Side-chain preferences of an antibody Fv against an MmcQ/YjbR family protein

A loop phenylalanine, flanked by leucines and acidic residues, marks the site considered here on an MmcQ/YjbR family DNA-binding protein from Actinomycetes.

The target sequence is: MATAQDVRTLALTLPRTEEALVRDQTKFRVGRIVYVALSRDERSMGFAFPREERVALIASEPEKYFMPVPSDERYNWVRVWLAPLDEDELTELVVGAWAMVVPKRLSADRLAQMEARARRDEPAAPVKEDGVGDD

The starting Fv is: VH: QVQLVQSGAEVKKPGASVKVSCKASGYIFKYIYINWMRQAPGQGLEWMGWINLYNDSTTYADKFQGRVTFTLDTSISTAYMELSRLRSDDTAVYYCARELVLLNNGHLRKWGQGTLVTVSS VL: DVVMTQSPLSLPVTLGQPASISCRSSQSLLDSDGNNDLHWYLQKPGQSPQLLIYLASTRAWGVPDRFSGSGSGTDFTLKISRVEAEDVGVYYCMQTFRVPFTFGQGTKLEIK

Here is the predicted structure of the unmutated complex.
């Protein structure tokens, strides 16, 4: 059962992510681009997701995923209830959203670091802090 | 709910090949590995290797190197395991299981239902 | 390869009583992040394995809190505080510290 704190903890590990409070909504953004926004009651979140794939995602689990408000339907954006999410699902959604809003090289470097730790014949190196491109 | 559905049971003769499919229902995120395991009747689990759905890279356990091939057809959300030059001791239930790369720890949350492959002369 | 050794291999238990399963690895599973790359699965009769515990002690979401995992390095334990009929099956530990990933031999839990 995912919580808003789980979202916050995960998002703040991602390079260039900043937490902002805008009209009582917690948002996670890179520069000015929001990729995750918690609802005011923190029971759901919106996240960046390709709008051409959005209908398929909602159809796959309509009790979990839902359309954004009509004014947001033109954006790459979809919403999910947090409580039904397990750790794997939350990670896929948040990191996937972040990858949509950062330069492709930065997302590829982060994914390669995660992959290298999971695939070792020797003990994995610590997660590399990325100094390139940090503000 | 994402499910992994495997192809049906197969009976093969020694020397033949078998190809087991593992189809994901619902939406597939690209940052996963499909791991393959097998379990001989009355025996424990044995890891065979994985395929990375993001870049198609494969890793095979040394025991199966040269006899096993993992492939994928992303257009139908299906991974395949092909085992060649079958022997009677390849009789087992073969499982696919999904691993999330992004968690970096290798645990397997979603498993297919298993495919019995029987090799008999 | 990392060898995983489980004990006991057969575990008859009275309903409502505790159960404990040991898993020992031939080398430390403690990774550079401070996590033990050791996971526990239950295979109920006629079913595929299901994840119970990952990273030695983290309960998978939806798993009853009567299941707990502990240990570090080379010695790990799965505990069931009160065995229920639905807990019958074979329990496996699995290491993912090194390729190839390896499983313990399994512990068959039965109600006596």
């Amino acid at each position: 059962m995912a919580t808003a704190q789980d979202v916050r903890t995960l998002a703040l590990t991602l390079p260039r992510t900043e937490e902002a409070l805008v009209r009582d909504q917690t948002k996670f953004r890179v520069g000015r681009i929001v990729y995750v926004a918690l609802s005011r009651d923190e029971r759901s979140m919106g996240f960046a997701f390709p709008r051409e794939e959005r209908v398929a995602l909602i159809a796959s689990e309509p009790e979990k995923y839902f359309m954004p408000v009509p004014s947001d339907e033109r954006y790459n954006w979809v919403r999910v209830w947090l409580a039904p999410l397990d750790e794997d699902e939350l990670t896929e959604l948040v990191v996937g959203a972040w990858a949509m809003v950062v330069p492709k090289r930065l997302s590829a470097d982060r994914l390669a670091q995660m992959e290298a730790r999971a695939r070792r014949d020797e003990p994995a190196a610590p997660v590399k802090e990325d100094g390139v491109g940090d503000d | 709910q994402v499910q992994l559905v495997q192809s049906g049971a197969e009976v093969k003769k020694p020397g033949a090949s078998v190809k087991v499919s593992c189809k994901a229902s619902g939406y597939i995120f690209k940052y996963i590995y499909i791991n393959w395991m097998r379990q001989a009747p009355g025996q424990g689990l044995e890891w065979m290797g994985w395929i990375n759905l993001y870049n198609d890279s494969t890793t095979y356990a040394d025991k199966f190197q040269g006899r096993v091939t993992f492939t994928l057809d992303t257009s139908i959300s299906t991974a395949y395991m092909e085992l060649s030059r079958l022997r009677s001791d390849d009789t087992a239930v073969y499982y696919c299981a999904r691993e999330l790369v992004l968690l970096n720890n290798g645990h397997l949350r979603k498993w297919g239902q298993g495919t019995l492959v029987t090799v008999s002369s | 390869d990392v060898v995983m050794t489980q004990s006991p291999l057969s575990l008859p238990v009275t309903l409502g009583q505790p159960a404990s399963i040991s898993c020992r690895s031939s080398q430390s599973l403690l990774d550079s992040d401070g996590n033990n790359d050791l996971h526990w699965y239950l295979q109920k009769p006629g079913q595929s394995p299901q994840l119970l515990i990952y990273l030695a002690s983290t309960r998978a979401w939806g798993v009853p809190d009567r299941f707990s995992g502990s240990g570090s390095g080379t010695d790990f334990t799965l505990k069931i505080s009160r065995v229920e009929a639905e807990d019958v099956g074979v329990y496996y530990c699995m290491q993912t510290f090194r390729v190839p990933f390896t499983f313990g031999q399994g512990t068959k839990l039965e109600i006596k």

Numbering is sequential along each chain and follows no antibody scheme. Binder residues are labelled heavy or light, and unlabelled residues belong to the target. All structures and outcomes are computed, and none has been checked by experiment.

Round 1 tests light F97N, where the phenylalanine rests against R120 and hydrogen bonds to it through the backbone. The mutation leaves the Fv a roughly equal binder in prediction and is not kept. The asparagine only grazes R120, and light D33 loses its salt bridge to R117, so neither contact seems decisive.

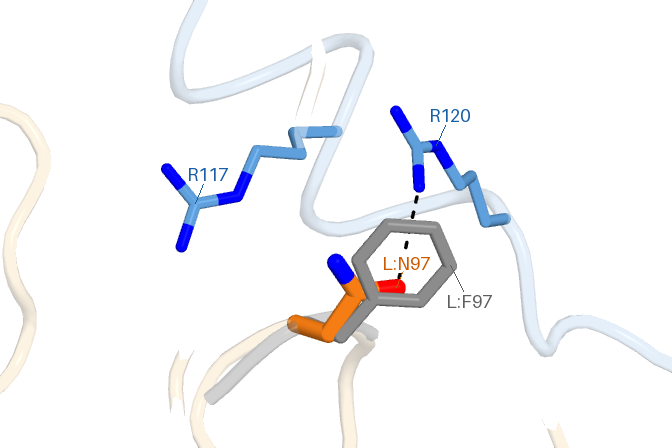
Light F97N near R117 and R120, with the old side chain in gray, the new one in orange and target residues in blue. Here and below, any dashes link polar atoms that lie close in one sampled model; only those that persist from model to model count as bonds in the text.

Round 2 tests heavy I32K+N104E. The isoleucine scarcely reaches E92, while the asparagine lies against M114, R117 and A118, bonding to the A118 backbone. For this variant, the predicted strength of binding shrinks. No reliable pose emerges, and the effects of the two new charges cannot be separated.

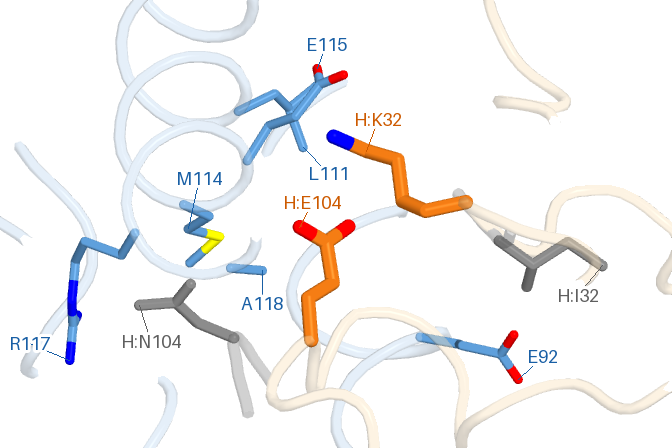
Heavy I32K+N104E laid onto the earlier pose, near E92, M114, R117 and A118.

Round 3 tests heavy F29I+Y33E in CDR-H1. The phenylalanine nestles among F49, E92 and L93, and the tyrosine hydrogen bonds to E115 and R119. As a result of the pair, computed affinity decreases. The Fv cannot be placed with confidence, and either mutation could be responsible.

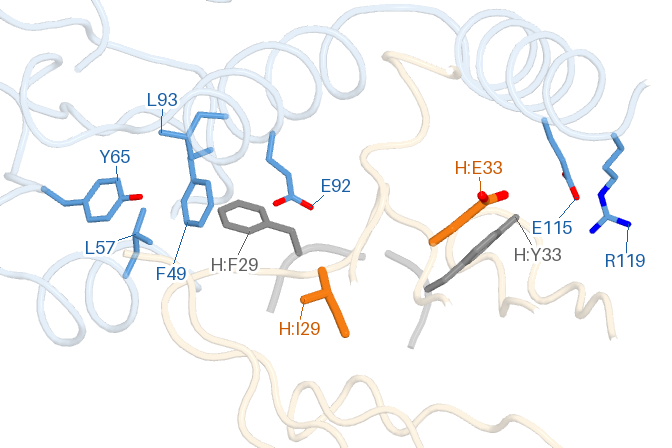
Heavy F29I+Y33E with F49, E92, L93, E115 and R119.

Round 4 isolates heavy F29I, removing the ring beside F49 and L93. Scoring it suggests poorer binding to the target, so the starting design stands. The pose is again uncertain, but a branched aliphatic side chain probably covers this hydrophobic patch less well than a broad, flat ring.

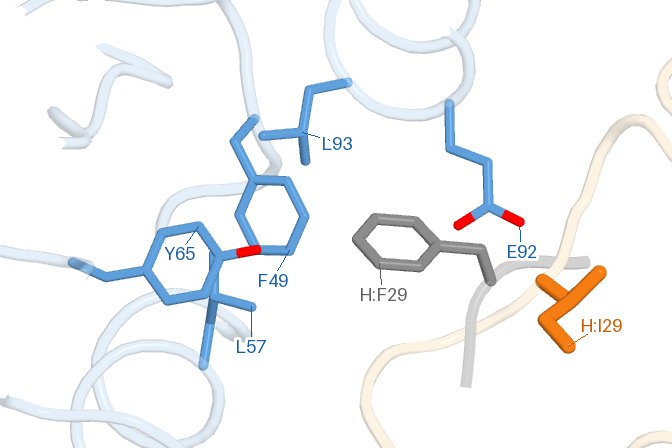
Heavy F29I among F49, L57, Y65, E92 and L93.

Round 5 tests light F101Y, at a CDR-L3 position in marginal contact with A118 and R119. It leaves the Fv a stronger predicted binder and becomes the best design so far. The tyrosine has no steady partner on the target, but the pose shifts: heavy Y27 gains A56 and heavy K110 gains D88, while heavy N52 loses its bond to E115. The benefit may therefore be indirect.

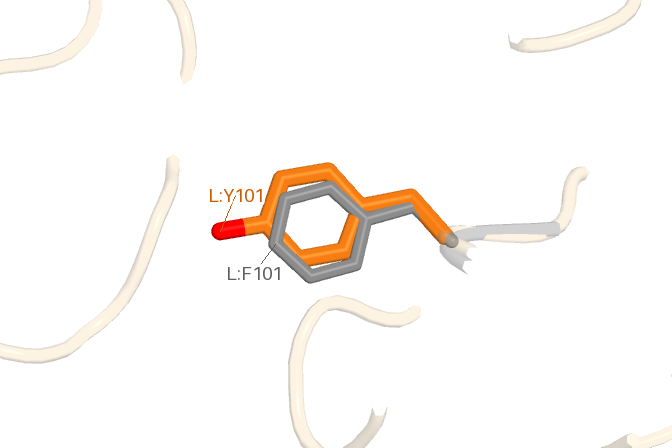
Light F101Y, with no target residue close enough to be drawn.

Round 6 tests heavy L100S+L103V in CDR-H3. The first leucine covers T91 and E92, the second T91 and V95. For this variant, the modelled strength of binding shrinks sharply, and no dependable pose remains. Shortening both side chains plausibly strips nonpolar cover from this target helix, though their separate shares are unknown.

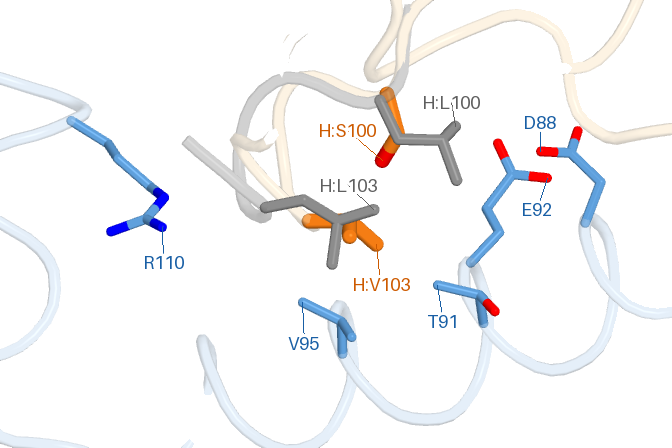
Heavy L100S+L103V laid onto the earlier pose, near T91, E92 and V95.

Round 7 tests heavy V101A, where the valine presses on M114. As a result, predicted affinity increases, and the mutation is carried forward. The alanine only brushes L111 and M114, but heavy W50 now meets M114, and heavy Y33 and heavy N52 hydrogen bond to E115. A smaller side chain apparently lets its neighbours settle against the helix.

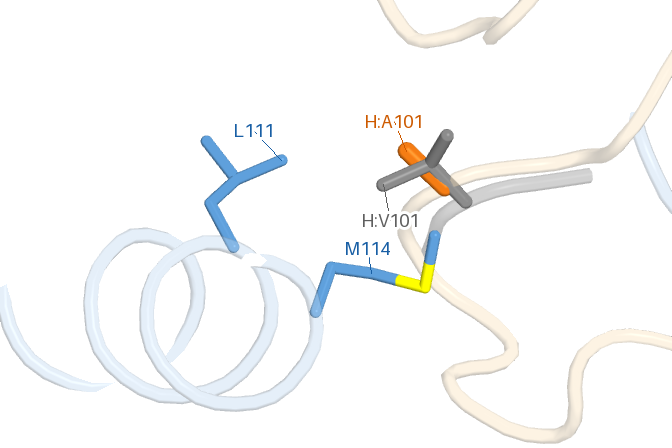
Heavy V101A beside L111 and M114.

Round 8 tests heavy A101Y + light Y54R. The alanine sits just off L111 and M114, and the light-chain framework tyrosine hydrogen bonds to E87. Scoring the pair suggests poorer binding, and it is set aside. Light R54 forms a salt bridge with E87 and heavy Y101 contacts L111 and M114, but heavy Y33 and heavy W50 both lose M114. Crowding at heavy 101 would fit round 7, although the arginine may also contribute.

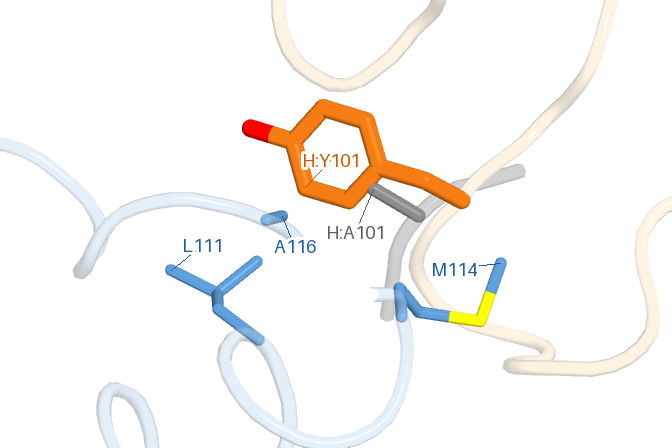
Heavy A101Y with L111, M114 and A116.

Round 9 tests heavy R109F, replacing an arginine that forms salt bridges with E87 and D88. The mutation leaves the Fv a stronger binder in prediction and is kept. The ring lies against the same two acids, and heavy K110 gains a salt bridge to D88. Phenylalanine may suit the nonpolar stems of these side chains while the lysine supplies the charge.

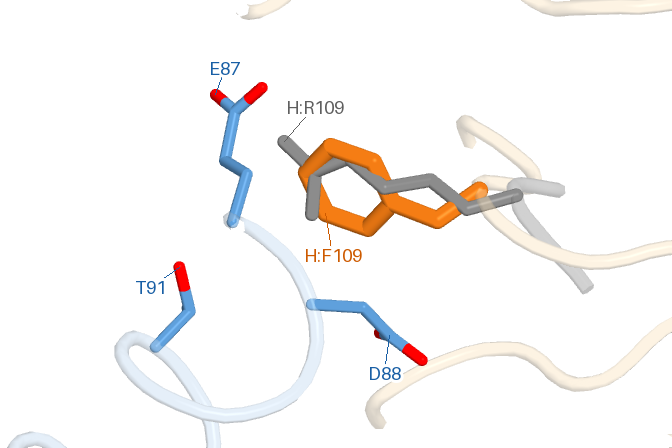
Heavy R109F with E87, D88 and T91.

Round 10 tests heavy Y33K, where the tyrosine now touches M114 and bonds to E115. For this variant, the predicted strength of binding persists, and the best design so far is unchanged. The lysine hardly reaches M114, and several bonds to R117 disappear elsewhere. The contacts do not explain why this costs so little.

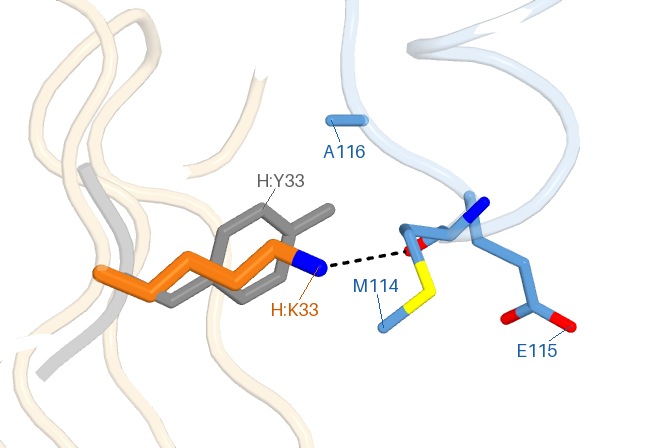
Heavy Y33K near M114, E115 and A116.

Round 11 tests light W61H. This CDR-L2 tryptophan spans A2, D6, D86, E87 and L90, and its backbone bonds to E87. As a result of the mutation, computed affinity decreases steeply. The histidine makes only a hydrogen bond to the M1 backbone, and heavy F109 loses E87. The smaller, more polar ring probably cannot cover so wide a surface.

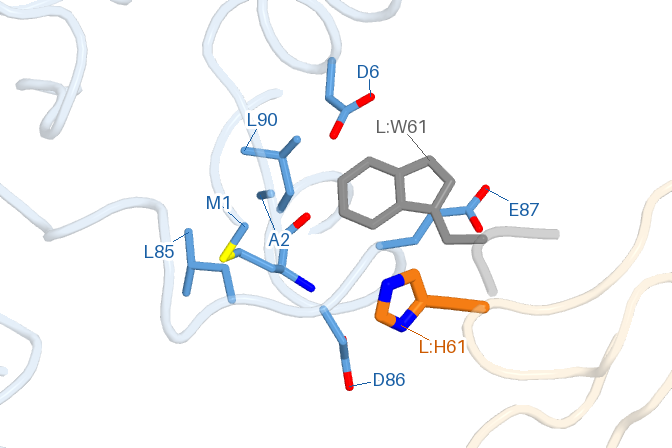
Light W61H with M1, A2, D6, D86, E87 and L90.

Round 12 tests heavy Y27N + light Y101V. The heavy-chain tyrosine lies across F49, A56 and L57 and bonds to E53, while the light-chain tyrosine by now bonds to R117. Scoring the pair suggests far poorer binding, with no trustworthy pose. The loss of aromatic surface and hydroxyl bonds is a likely cause, but neither mutation can be singled out.

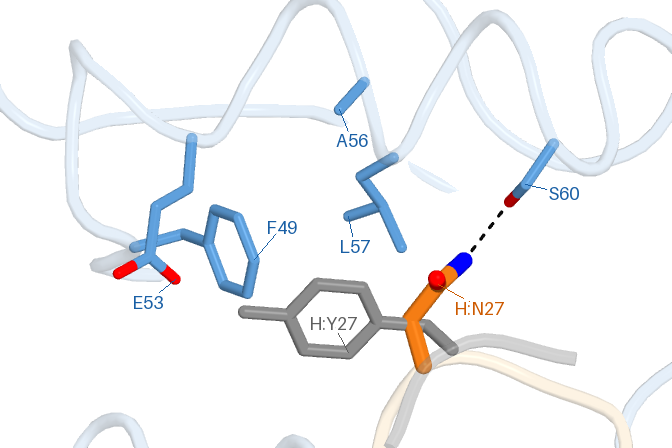
Heavy Y27N with F49, E53, A56 and L57.

Round 13 tests light V99I. The valine contacts R117 and A118 and shares a backbone hydrogen bond with R117. The mutation leaves the Fv about as good a predicted binder and is not adopted. Isoleucine retains only A118, and heavy E99 and light Y101 also release R117, suggesting some tolerance around that arginine.

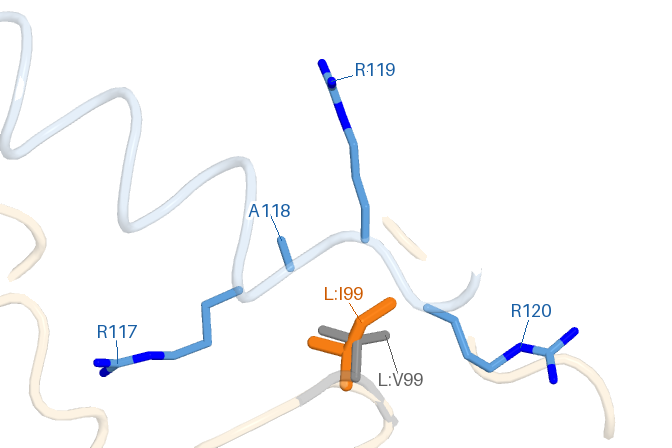
Light V99I with R117, A118, R119 and R120.

Round 14 tests heavy S57M, at a CDR-H2 serine that just skims E115. For this variant, the expected strength of binding persists, and the serine stays. Methionine finds no lasting contact, probably because the position lies at the rim of the interface.

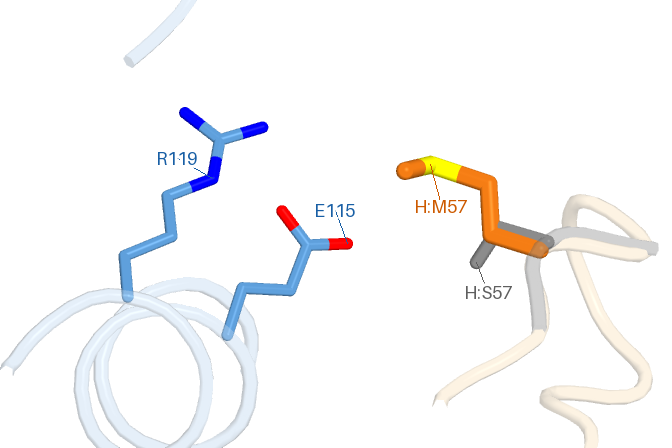
Heavy S57M near E115 and R119.

Round 15 tests heavy K110R, where the lysine pairs with D86 and D88. Predicted affinity holds, and the lysine is retained. Arginine makes the same salt bridges, so either positive side chain appears to serve.

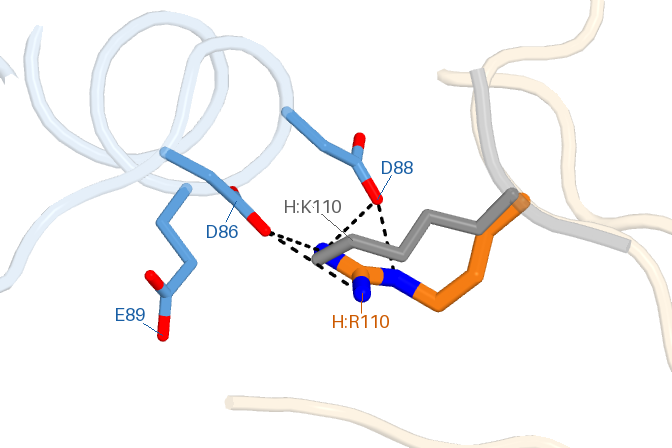
Heavy K110R with D86, D88 and E89.

Round 16 tests heavy Y33V+N104P. The tyrosine contacts M114 and E115, while the asparagine hydrogen bonds to Q113, to the M114 backbone and, through its own backbone, to R117. Scoring the pair suggests better binding, and both are kept. Valine still touches M114, proline fits against R110, Q113 and M114 while preserving the R117 bond, and heavy Y54 and heavy N55 gain bonds to E115. Proline may steady CDR-H3, but the gain can be assigned only to the pair.

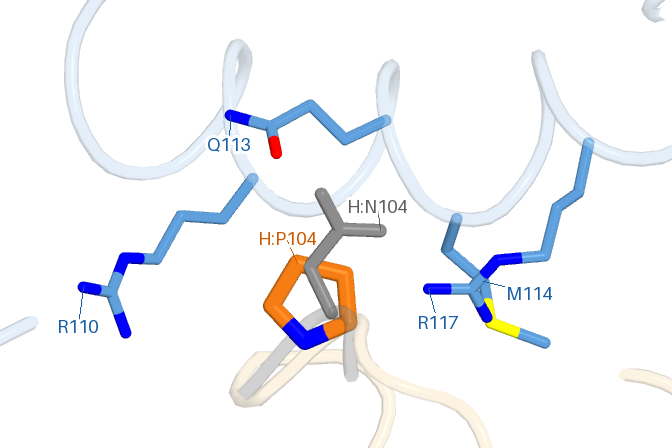
Heavy N104P with target residues R110, Q113, M114 and R117.

The best design overall carries heavy Y33V+V101A+N104P+R109F and light F101Y. It has a confidently modelled interface and is predicted to bind far better than the start.

Its sequence is: VH: QVQLVQSGAEVKKPGASVKVSCKASGYIFKYIVINWMRQAPGQGLEWMGWINLYNDSTTYADKFQGRVTFTLDTSISTAYMELSRLRSDDTAVYYCARELALLPNGHLFKWGQGTLVTVSS VL: DVVMTQSPLSLPVTLGQPASISCRSSQSLLDSDGNNDLHWYLQKPGQSPQLLIYLASTRAWGVPDRFSGSGSGTDFTLKISRVEAEDVGVYYCMQTFRVPYTFGQGTKLEIK

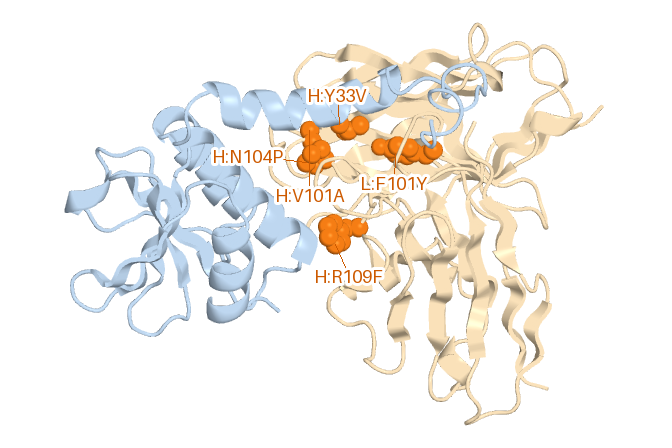
The whole final complex, with the target in pale blue, the binder in pale orange and side chains that differ from the start as orange spheres.

The predictions favor large aromatic residues on two patches: phenylalanine at heavy 29 against F49 and L93, and tryptophan at light 61 across A2, E87 and L90. Paired mutations suggest also keeping heavy Y27 and the leucines at heavy 100 and 103. The acidic stretch from D86 to D88 is best served by phenylalanine at heavy 109 beside a positive charge at heavy 110. Along the helix bearing M114 and R117, the preferred residues are a small alanine at heavy 101, tyrosine at light 101 and, jointly, valine at heavy 33 with proline at heavy 104. Light 97, light 99 and heavy 57 tolerate the substitutions tried. The changes to avoid are shrinking the aromatic anchors and, on the evidence of pairs alone, trimming the CDR-H3 leucines, adding bulk at heavy 101, or placing charges at heavy 32 and 104.